# Substitutions in a minibinder against a peptide ABC transporter substrate-binding protein

The target is a peptide ABC transporter substrate-binding protein from Cyanophyceae, possibly a single domain of it.

Target sequence: MPEADWKRFRQVRESALERLCQRVLEECQAISADPSRSAYDRYLAIYELIHERDRDIANGFNNPRRSTAVIQLSILRSLDLVTPEEVAQFSPPIQAATTIGL

Starting design: SISRVEMFYRILLNIKAYIKSLKIAYPAYKRAKASGAMDPDDADAAIAGTAASLPDAIDSYEYGLKLMKNNAETPKDKRLYRKYLRRLNQ

In silico complex, binder last:
């Protein structure tokens, strides 16, 4: 990844991680407040949610490196964690290489 | 929604296309410099940028293959992984 794009990726990664964590906390609040489930079922659902989302963190955020930033940015875009305004800050080749075709 | 294995496959297709574009662009910039079709300072910058980007794109592709394999947890996902790996290697 070019140096300017790598610097931009590190900045975007910080904001993307905050978005993911905020989304997960909101999901936990909804589960915790669900009157149709027992306390045990709510506890278990929250545990499973956090462990599932931790896999997304491991895949997209762990050990950020310039050499692997293209795949990590592709993952963050596929998870809808990067805004169109943030995407526009990358060079055109990096925007094309990380386009979500899903 | 799609499985993580299919998500990685689609990402890897895009990175494979990016690697192909870099492999085409590198000799094209060298030819443009040699023929005078491109300003030599602009050609040097493009050659250097492409040369620096290609190893990183390959590293991203290889890391993505590892992620696709490691996220194939169920028997169904392992069958998808083997199918997609074969398609990527064609």
């Amino acid at each position: 990844m070019p140096e300017a794009d790598w610097k931009r990726f590190r900045q975007v990664r910080e904001s993307a991680l905050e978005r993911l964590c905020q989304r997960v906390l909101e999901e936990c609040q909804a589960i915790s407040a669900d009157p149709s489930r027992s306390a045990y079922d709510r506890y278990l659902a929250i545990y499973e949610l956090i462990h599932e989302r931790d896999r997304d963190i491991a895949n997209g955020f762990n050990n950020p490196r310039r050499s692997t930033a293209v795949i990590q940015l592709s993952i963050l875009r596929s998870l809808d964690l990067v805004t169109p305004e943030e995407v526009a800050q990358f060079s055109p080749p990096i925007q094309a290489a990380t386009t979500i075709g899903l | 929604s799609i499985s993580r294995v299919e998500m990685f496959y689609r990402i890897l297709l895009n990175i494979k296309a990016y690697i192909k574009s870099l492999k085409i662009a590198y000799p094209a910039y060298k030819r443009a410099k040699a023929s005078g079709a491109m300003d030599p300072d602009d050609a040097d910058a493009a050659i250097a940028g492409t040369a620096a980007s290609l190893p990183d794109a390959i590293d991203s592709y290889e890391y993505g293959l590892k992620l696709m394999k490691n996220n194939a947890e169920t028997p169904k996902d392992k069958r998808l992984y083997r199918k997609y790996l074969r398609r990527l290697n064609q």

The 90-residue binder rests two helices on the target. On helix 1, R4 forms salt bridges with target E52 and D56, while F8, I11 and I15 cover a hydrophobic patch around target V70, I71 and I75. Helix 2 runs beside the target loop holding R66, S67 and T68.

All structures and binding effects here come from prediction, not from laboratory tests. Substitutions always refer to the binder, and each mutant is built from and compared with the best design so far.

## R4->K/N14->V/I15->V/D56->E

Problem: How does this mutant compare with the starting design?

Solution: It is inferior by the score. K4 keeps the salt bridge to target D56 but loses its bonds to target E52. V14 trades a hydrogen bond to target T99 for packing, the shorter V15 only grazes target V70 and I71, and E56 gives up the salt bridge to target R66. Any of these losses could matter.

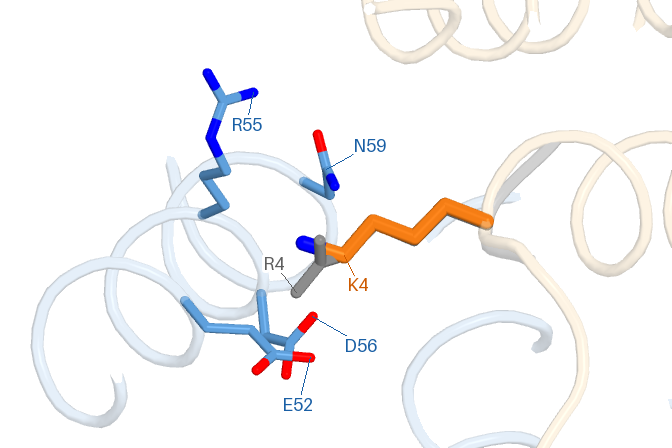
R4->K near target E52, R55 and D56, with the old side chain gray, the new one orange and target residues blue. The close-ups each come from a single predicted structure, whose polar contacts are dashed; only those that persist from model to model count as bonds in the text.

## Y63->E

Problem: What follows from replacing this helix 2 tyrosine with glutamate?

Solution: Computed binding goes up, and E63 is carried forward. Y63 lay against target T68, and E63 touches target I71 as well. A negative charge may suit the neighboring target loop, which carries R65 and R66, although E63 forms no salt bridge.

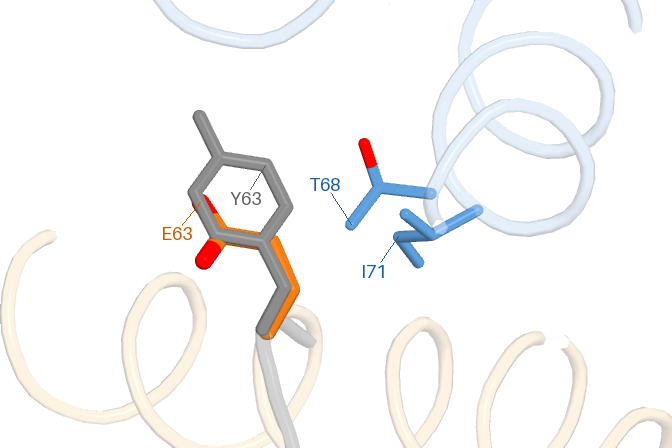
Y63->E beside target T68 and I71.

## N14->V/Y18->E/D56->N/S60->N

Problem: How do these substitutions across both helices fare?

Solution: They are predicted to impair binding severely, and the binder cannot be placed reliably. Y18 covered target P93 and A97, while N14, D56 and S60 all hydrogen-bonded to target backbone. The damage cannot be assigned to any one change.

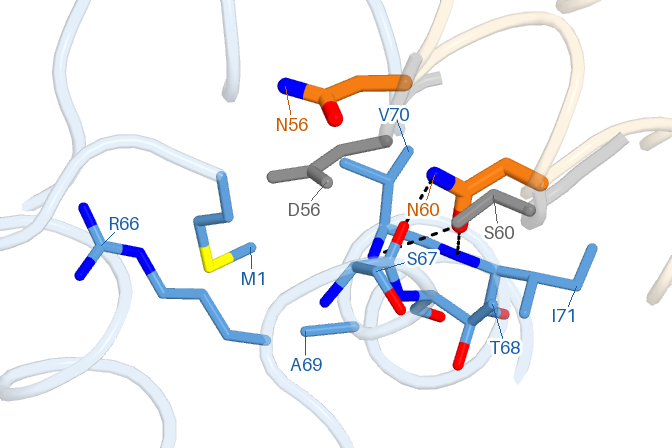
S60->N and D56->N near target M1 and R66 through I71.

## S60->I

Problem: What does isoleucine do at this helix 2 position?

Solution: It is expected to reduce affinity greatly, leaving no dependable pose. S60 hydrogen-bonds to the backbone of target S67 and I71 and fits against target V70 and I71. Isoleucine has no hydroxyl, and its branched side chain probably crowds this close approach.

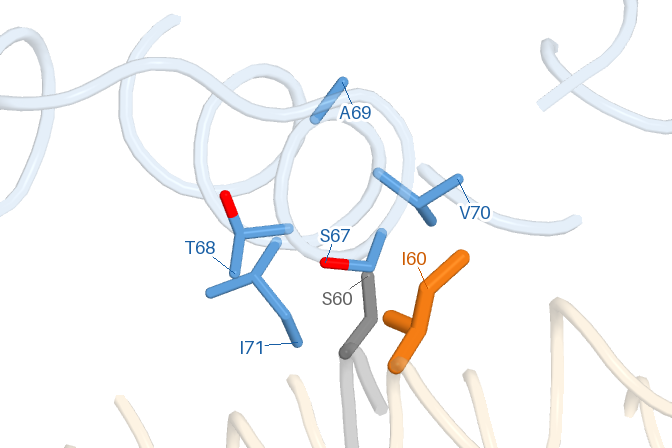
S60->I beside target S67 through I71.

## D56->W

Problem: What happens with tryptophan here on helix 2?

Solution: Computed binding drops steeply. D56 hydrogen-bonded to the backbone of target M1. W56 spreads over target M1, P2, R66 and S67 without that bond, which suggests that added surface cannot replace a small, acidic hydrogen-bonding group.

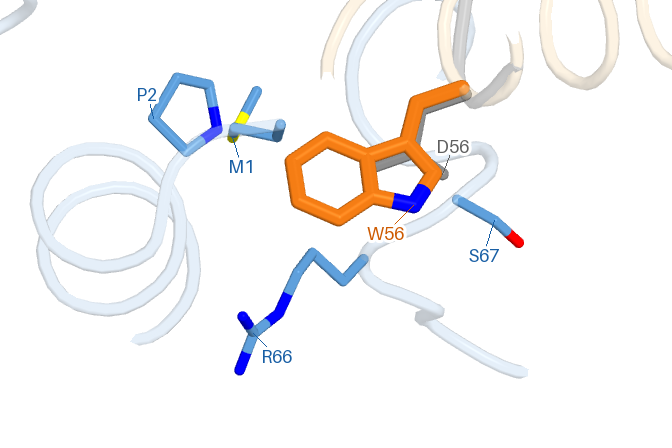
D56->W among target M1, P2, R66 and S67.

## R10->L/D56->S/S60->I/E73->Y

Problem: How does this combination compare?

Solution: It is far inferior by the score, with no trustworthy placement. It replaces R10, which lay on target L102, the hydrogen-bonding D56, and E73, which paired with target R55. S60->I was already damaging alone and could account for the result.

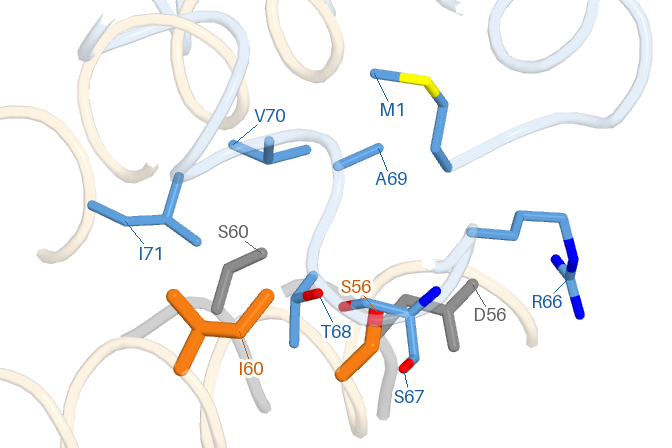
S60->I and D56->S, overlaid on the earlier pose, near target M1 and R66 through I71.

## E63->K

Problem: What is the effect of reversing this charge?

Solution: The reversal is predicted to diminish binding sharply. K63 touches target T68 and I71 just as E63 did, so packing does not explain it. Repulsion from the arginine-bearing target loop is a plausible cause.

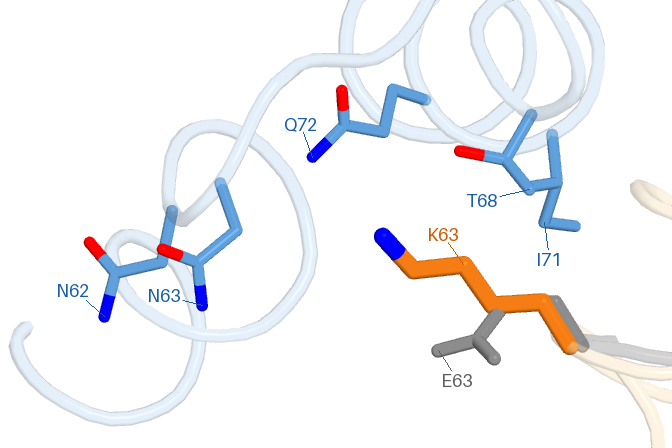
E63->K with target N62, N63, T68, I71 and Q72.

## I15->V/S60->Y/N71->D/E73->W

Problem: Where do these substitutions take the design?

Solution: Computed binding goes far down, and the pose becomes uncertain. I15 and S60 both sat against target V70 and I71, N71 hydrogen-bonded to target N59, and E73 paired with target R55. Tyrosine crowding position 60 is a likely but unproven contributor.

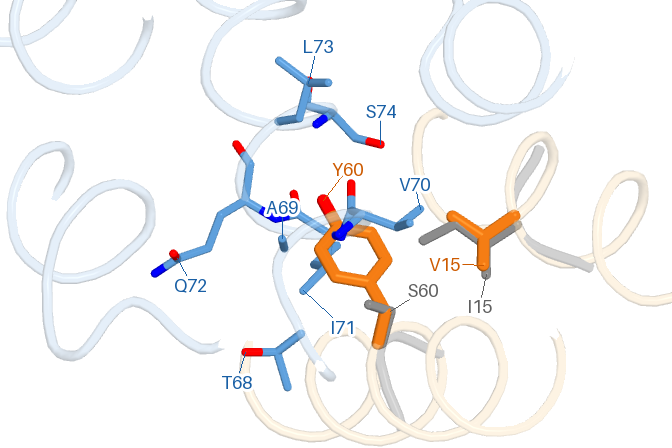
S60->Y and I15->V, overlaid on the earlier pose, near target T68 through S74.

## R4->L/I11->R/E63->D/L67->V

Problem: How does the binder respond to this set?

Solution: The set is expected to reduce affinity drastically, and no credible pose emerges. Leucine cannot reproduce R4's salt bridges, and arginine brings charge to where I11 met target S74 and I75. The side chains that touched target T68 and I71 (E63) and target N59 (L67) also shorten. These effects cannot be separated.

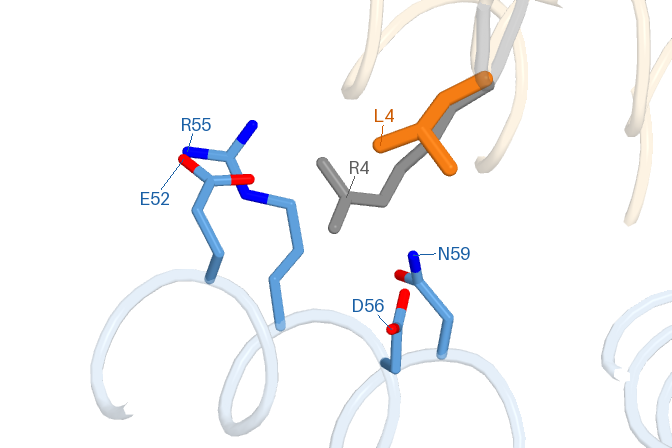
R4->L, overlaid on the earlier pose, near target E52, R55, D56 and N59.

## R10->D

Problem: What does aspartate do at this helix 1 position?

Solution: It is predicted to impair binding heavily. R10 rested on target L102, whereas D10 finds no lasting partner. The binder shifts, and R4 loses its bonds to target E52. A short acid seems poorly suited to reaching the end of the target chain.

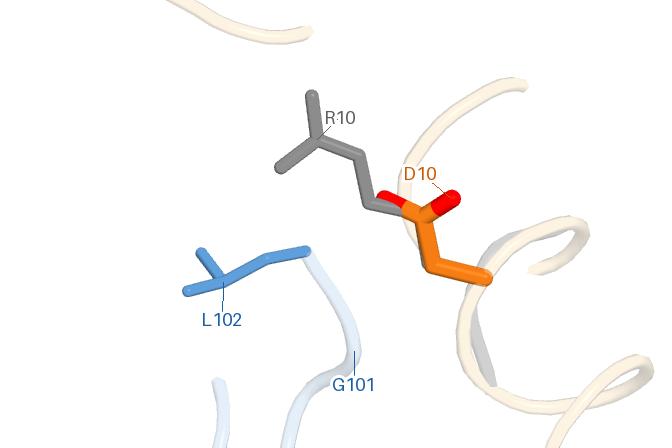
R10->D near target G101 and L102.

## R4->Q/I11->Y/D56->T/S60->F

Problem: How does this mutant rank?

Solution: By the score it is greatly inferior, and its position on the target is unresolved. Glutamine lacks the charge that paired R4 with target E52 and D56. Rings replace the closely packed I11 and S60, and threonine replaces the acid that bonded to target M1. No single cause is isolated.

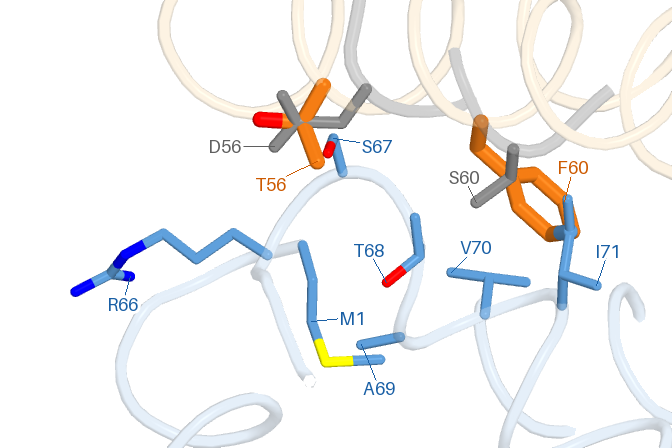
S60->F and D56->T near target M1 and R66 through I71.

## R4->K/R10->S/I11->T/I15->L

Problem: What comes of these helix 1 substitutions?

Solution: Computed binding falls a long way. K4 retains the salt bridges but not the hydrogen bond to target E52's backbone. S10 exchanges packing on target L102 for a bond to target G101, and L15 keeps I15's partners. T11 touches target I71 and S74 but loses I75, so thinner hydrophobic coverage may contribute.

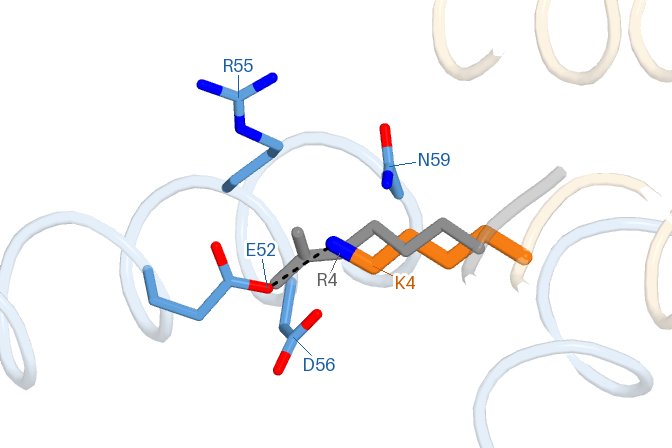
R4->K beside target E52, R55, D56 and N59.

## S60->F

Problem: What does phenylalanine do here by itself?

Solution: It is predicted to diminish binding greatly, with no reliable pose. Like isoleucine, it removes the hydroxyl and adds bulk where S60 bonded to the backbone of target S67 and I71. Size may matter as well as polarity, since the mutants carrying asparagine or tyrosine also fared badly, albeit alongside other changes.

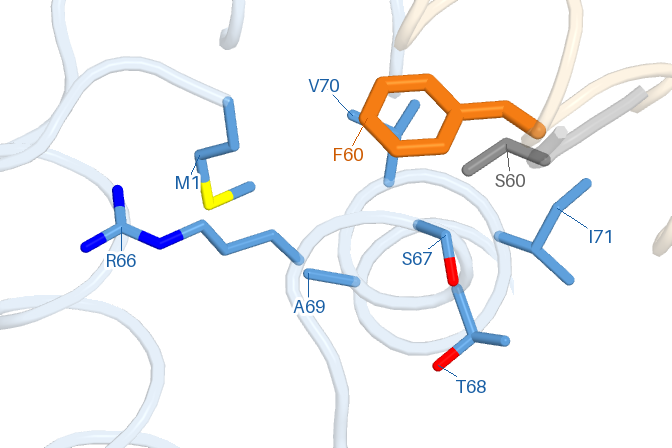
S60->F near target M1 and R66 through I71.

## D59->R

Problem: How does arginine fare at this helix 2 position?

Solution: A large loss of affinity is expected. Both D59 and R59 lie against target S67, and binder I11 and N71 even gain contacts, so direct contacts offer no explanation. As with K63, positive charge may be unwelcome near target R65 and R66.

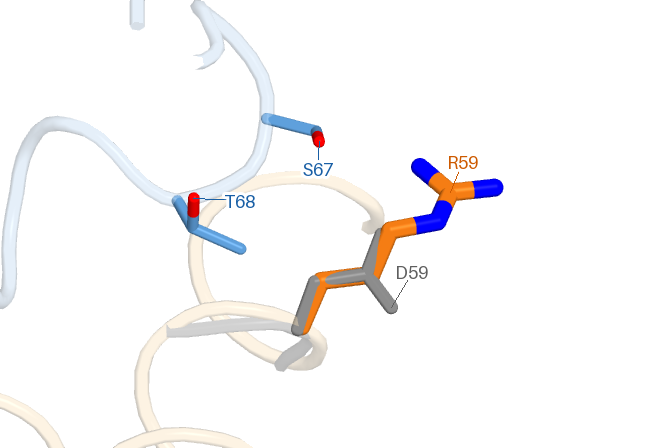
D59->R beside target S67 and T68.

## D56->Q/S60->Y/G64->L/N71->T

Problem: What results from these helix 2 substitutions?

Solution: They are predicted to impair binding severely, and the placement is uncertain. S60 sat against target I71 and G64 just brushed it, so larger residues may hold the helix away. The side chains bonded to target M1 (D56) and target N59 (N71) change too, leaving the cause open.

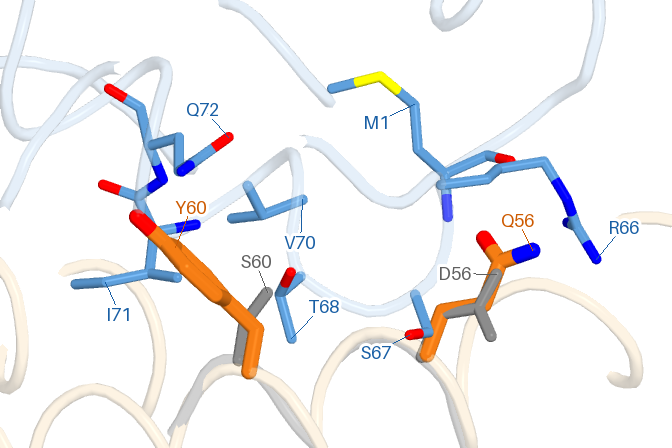
S60->Y and D56->Q, overlaid on the earlier pose, near target M1, R66, S67, T68, V70 and I71.

## M7->R/Y29->L/E73->R/T74->S

Problem: How do these helix 1 and loop substitutions compare?

Solution: Together they are predicted to boost binding, and all are carried forward. R7 keeps M7's packing on target S78 and adds a hydrogen bond to its backbone. R73 lies against target R55, replacing a salt bridge with a pairing of like charges. Elsewhere, binder N71 gains a hydrogen bond to target R55, and I11 reaches target I100. Positions 29 and 74 make no consistent target contact before or after. R7's new bond may help, but no substitution can be credited alone.

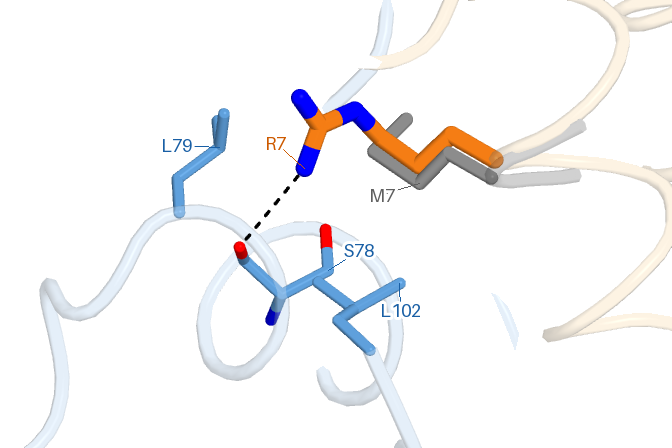
M7->R near target S78, L79 and L102.

## What this target wants from a binder

The best design overall carries M7->R/Y29->L/Y63->E/E73->R/T74->S. It is superior to the start by the score, and its interface is predicted with confidence.

Final design: SISRVERFYRILLNIKAYIKSLKIAYPALKRAKASGAMDPDDADAAIAGTAASLPDAIDSYEEGLKLMKNNARSPKDKRLYRKYLRRLNQ

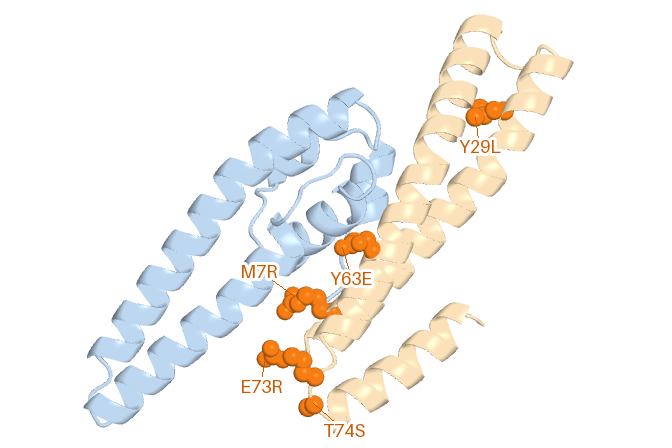
The final complex, with the target pale blue, the binder pale orange and side chains that differ from the start as orange spheres.

On binder helix 2, the predictions favor a small hydrogen-bonding serine at 60, against the backbone of target S67 through I71. They also favor acids at 56, 59 and 63, alongside the target's arginine-bearing loop.

On helix 1, they favor arginine at 10, reaching target G101 and L102. The best design also has R4 paired with target E52 and D56, R7 and N14 bonded to target backbone, and F8, I11, I15 and Y18 covering hydrophobic surface, though none of these was varied alone.

The predictions argue against bulk at 60, tryptophan at 56, positive charge at 59 or 63, and aspartate at 10.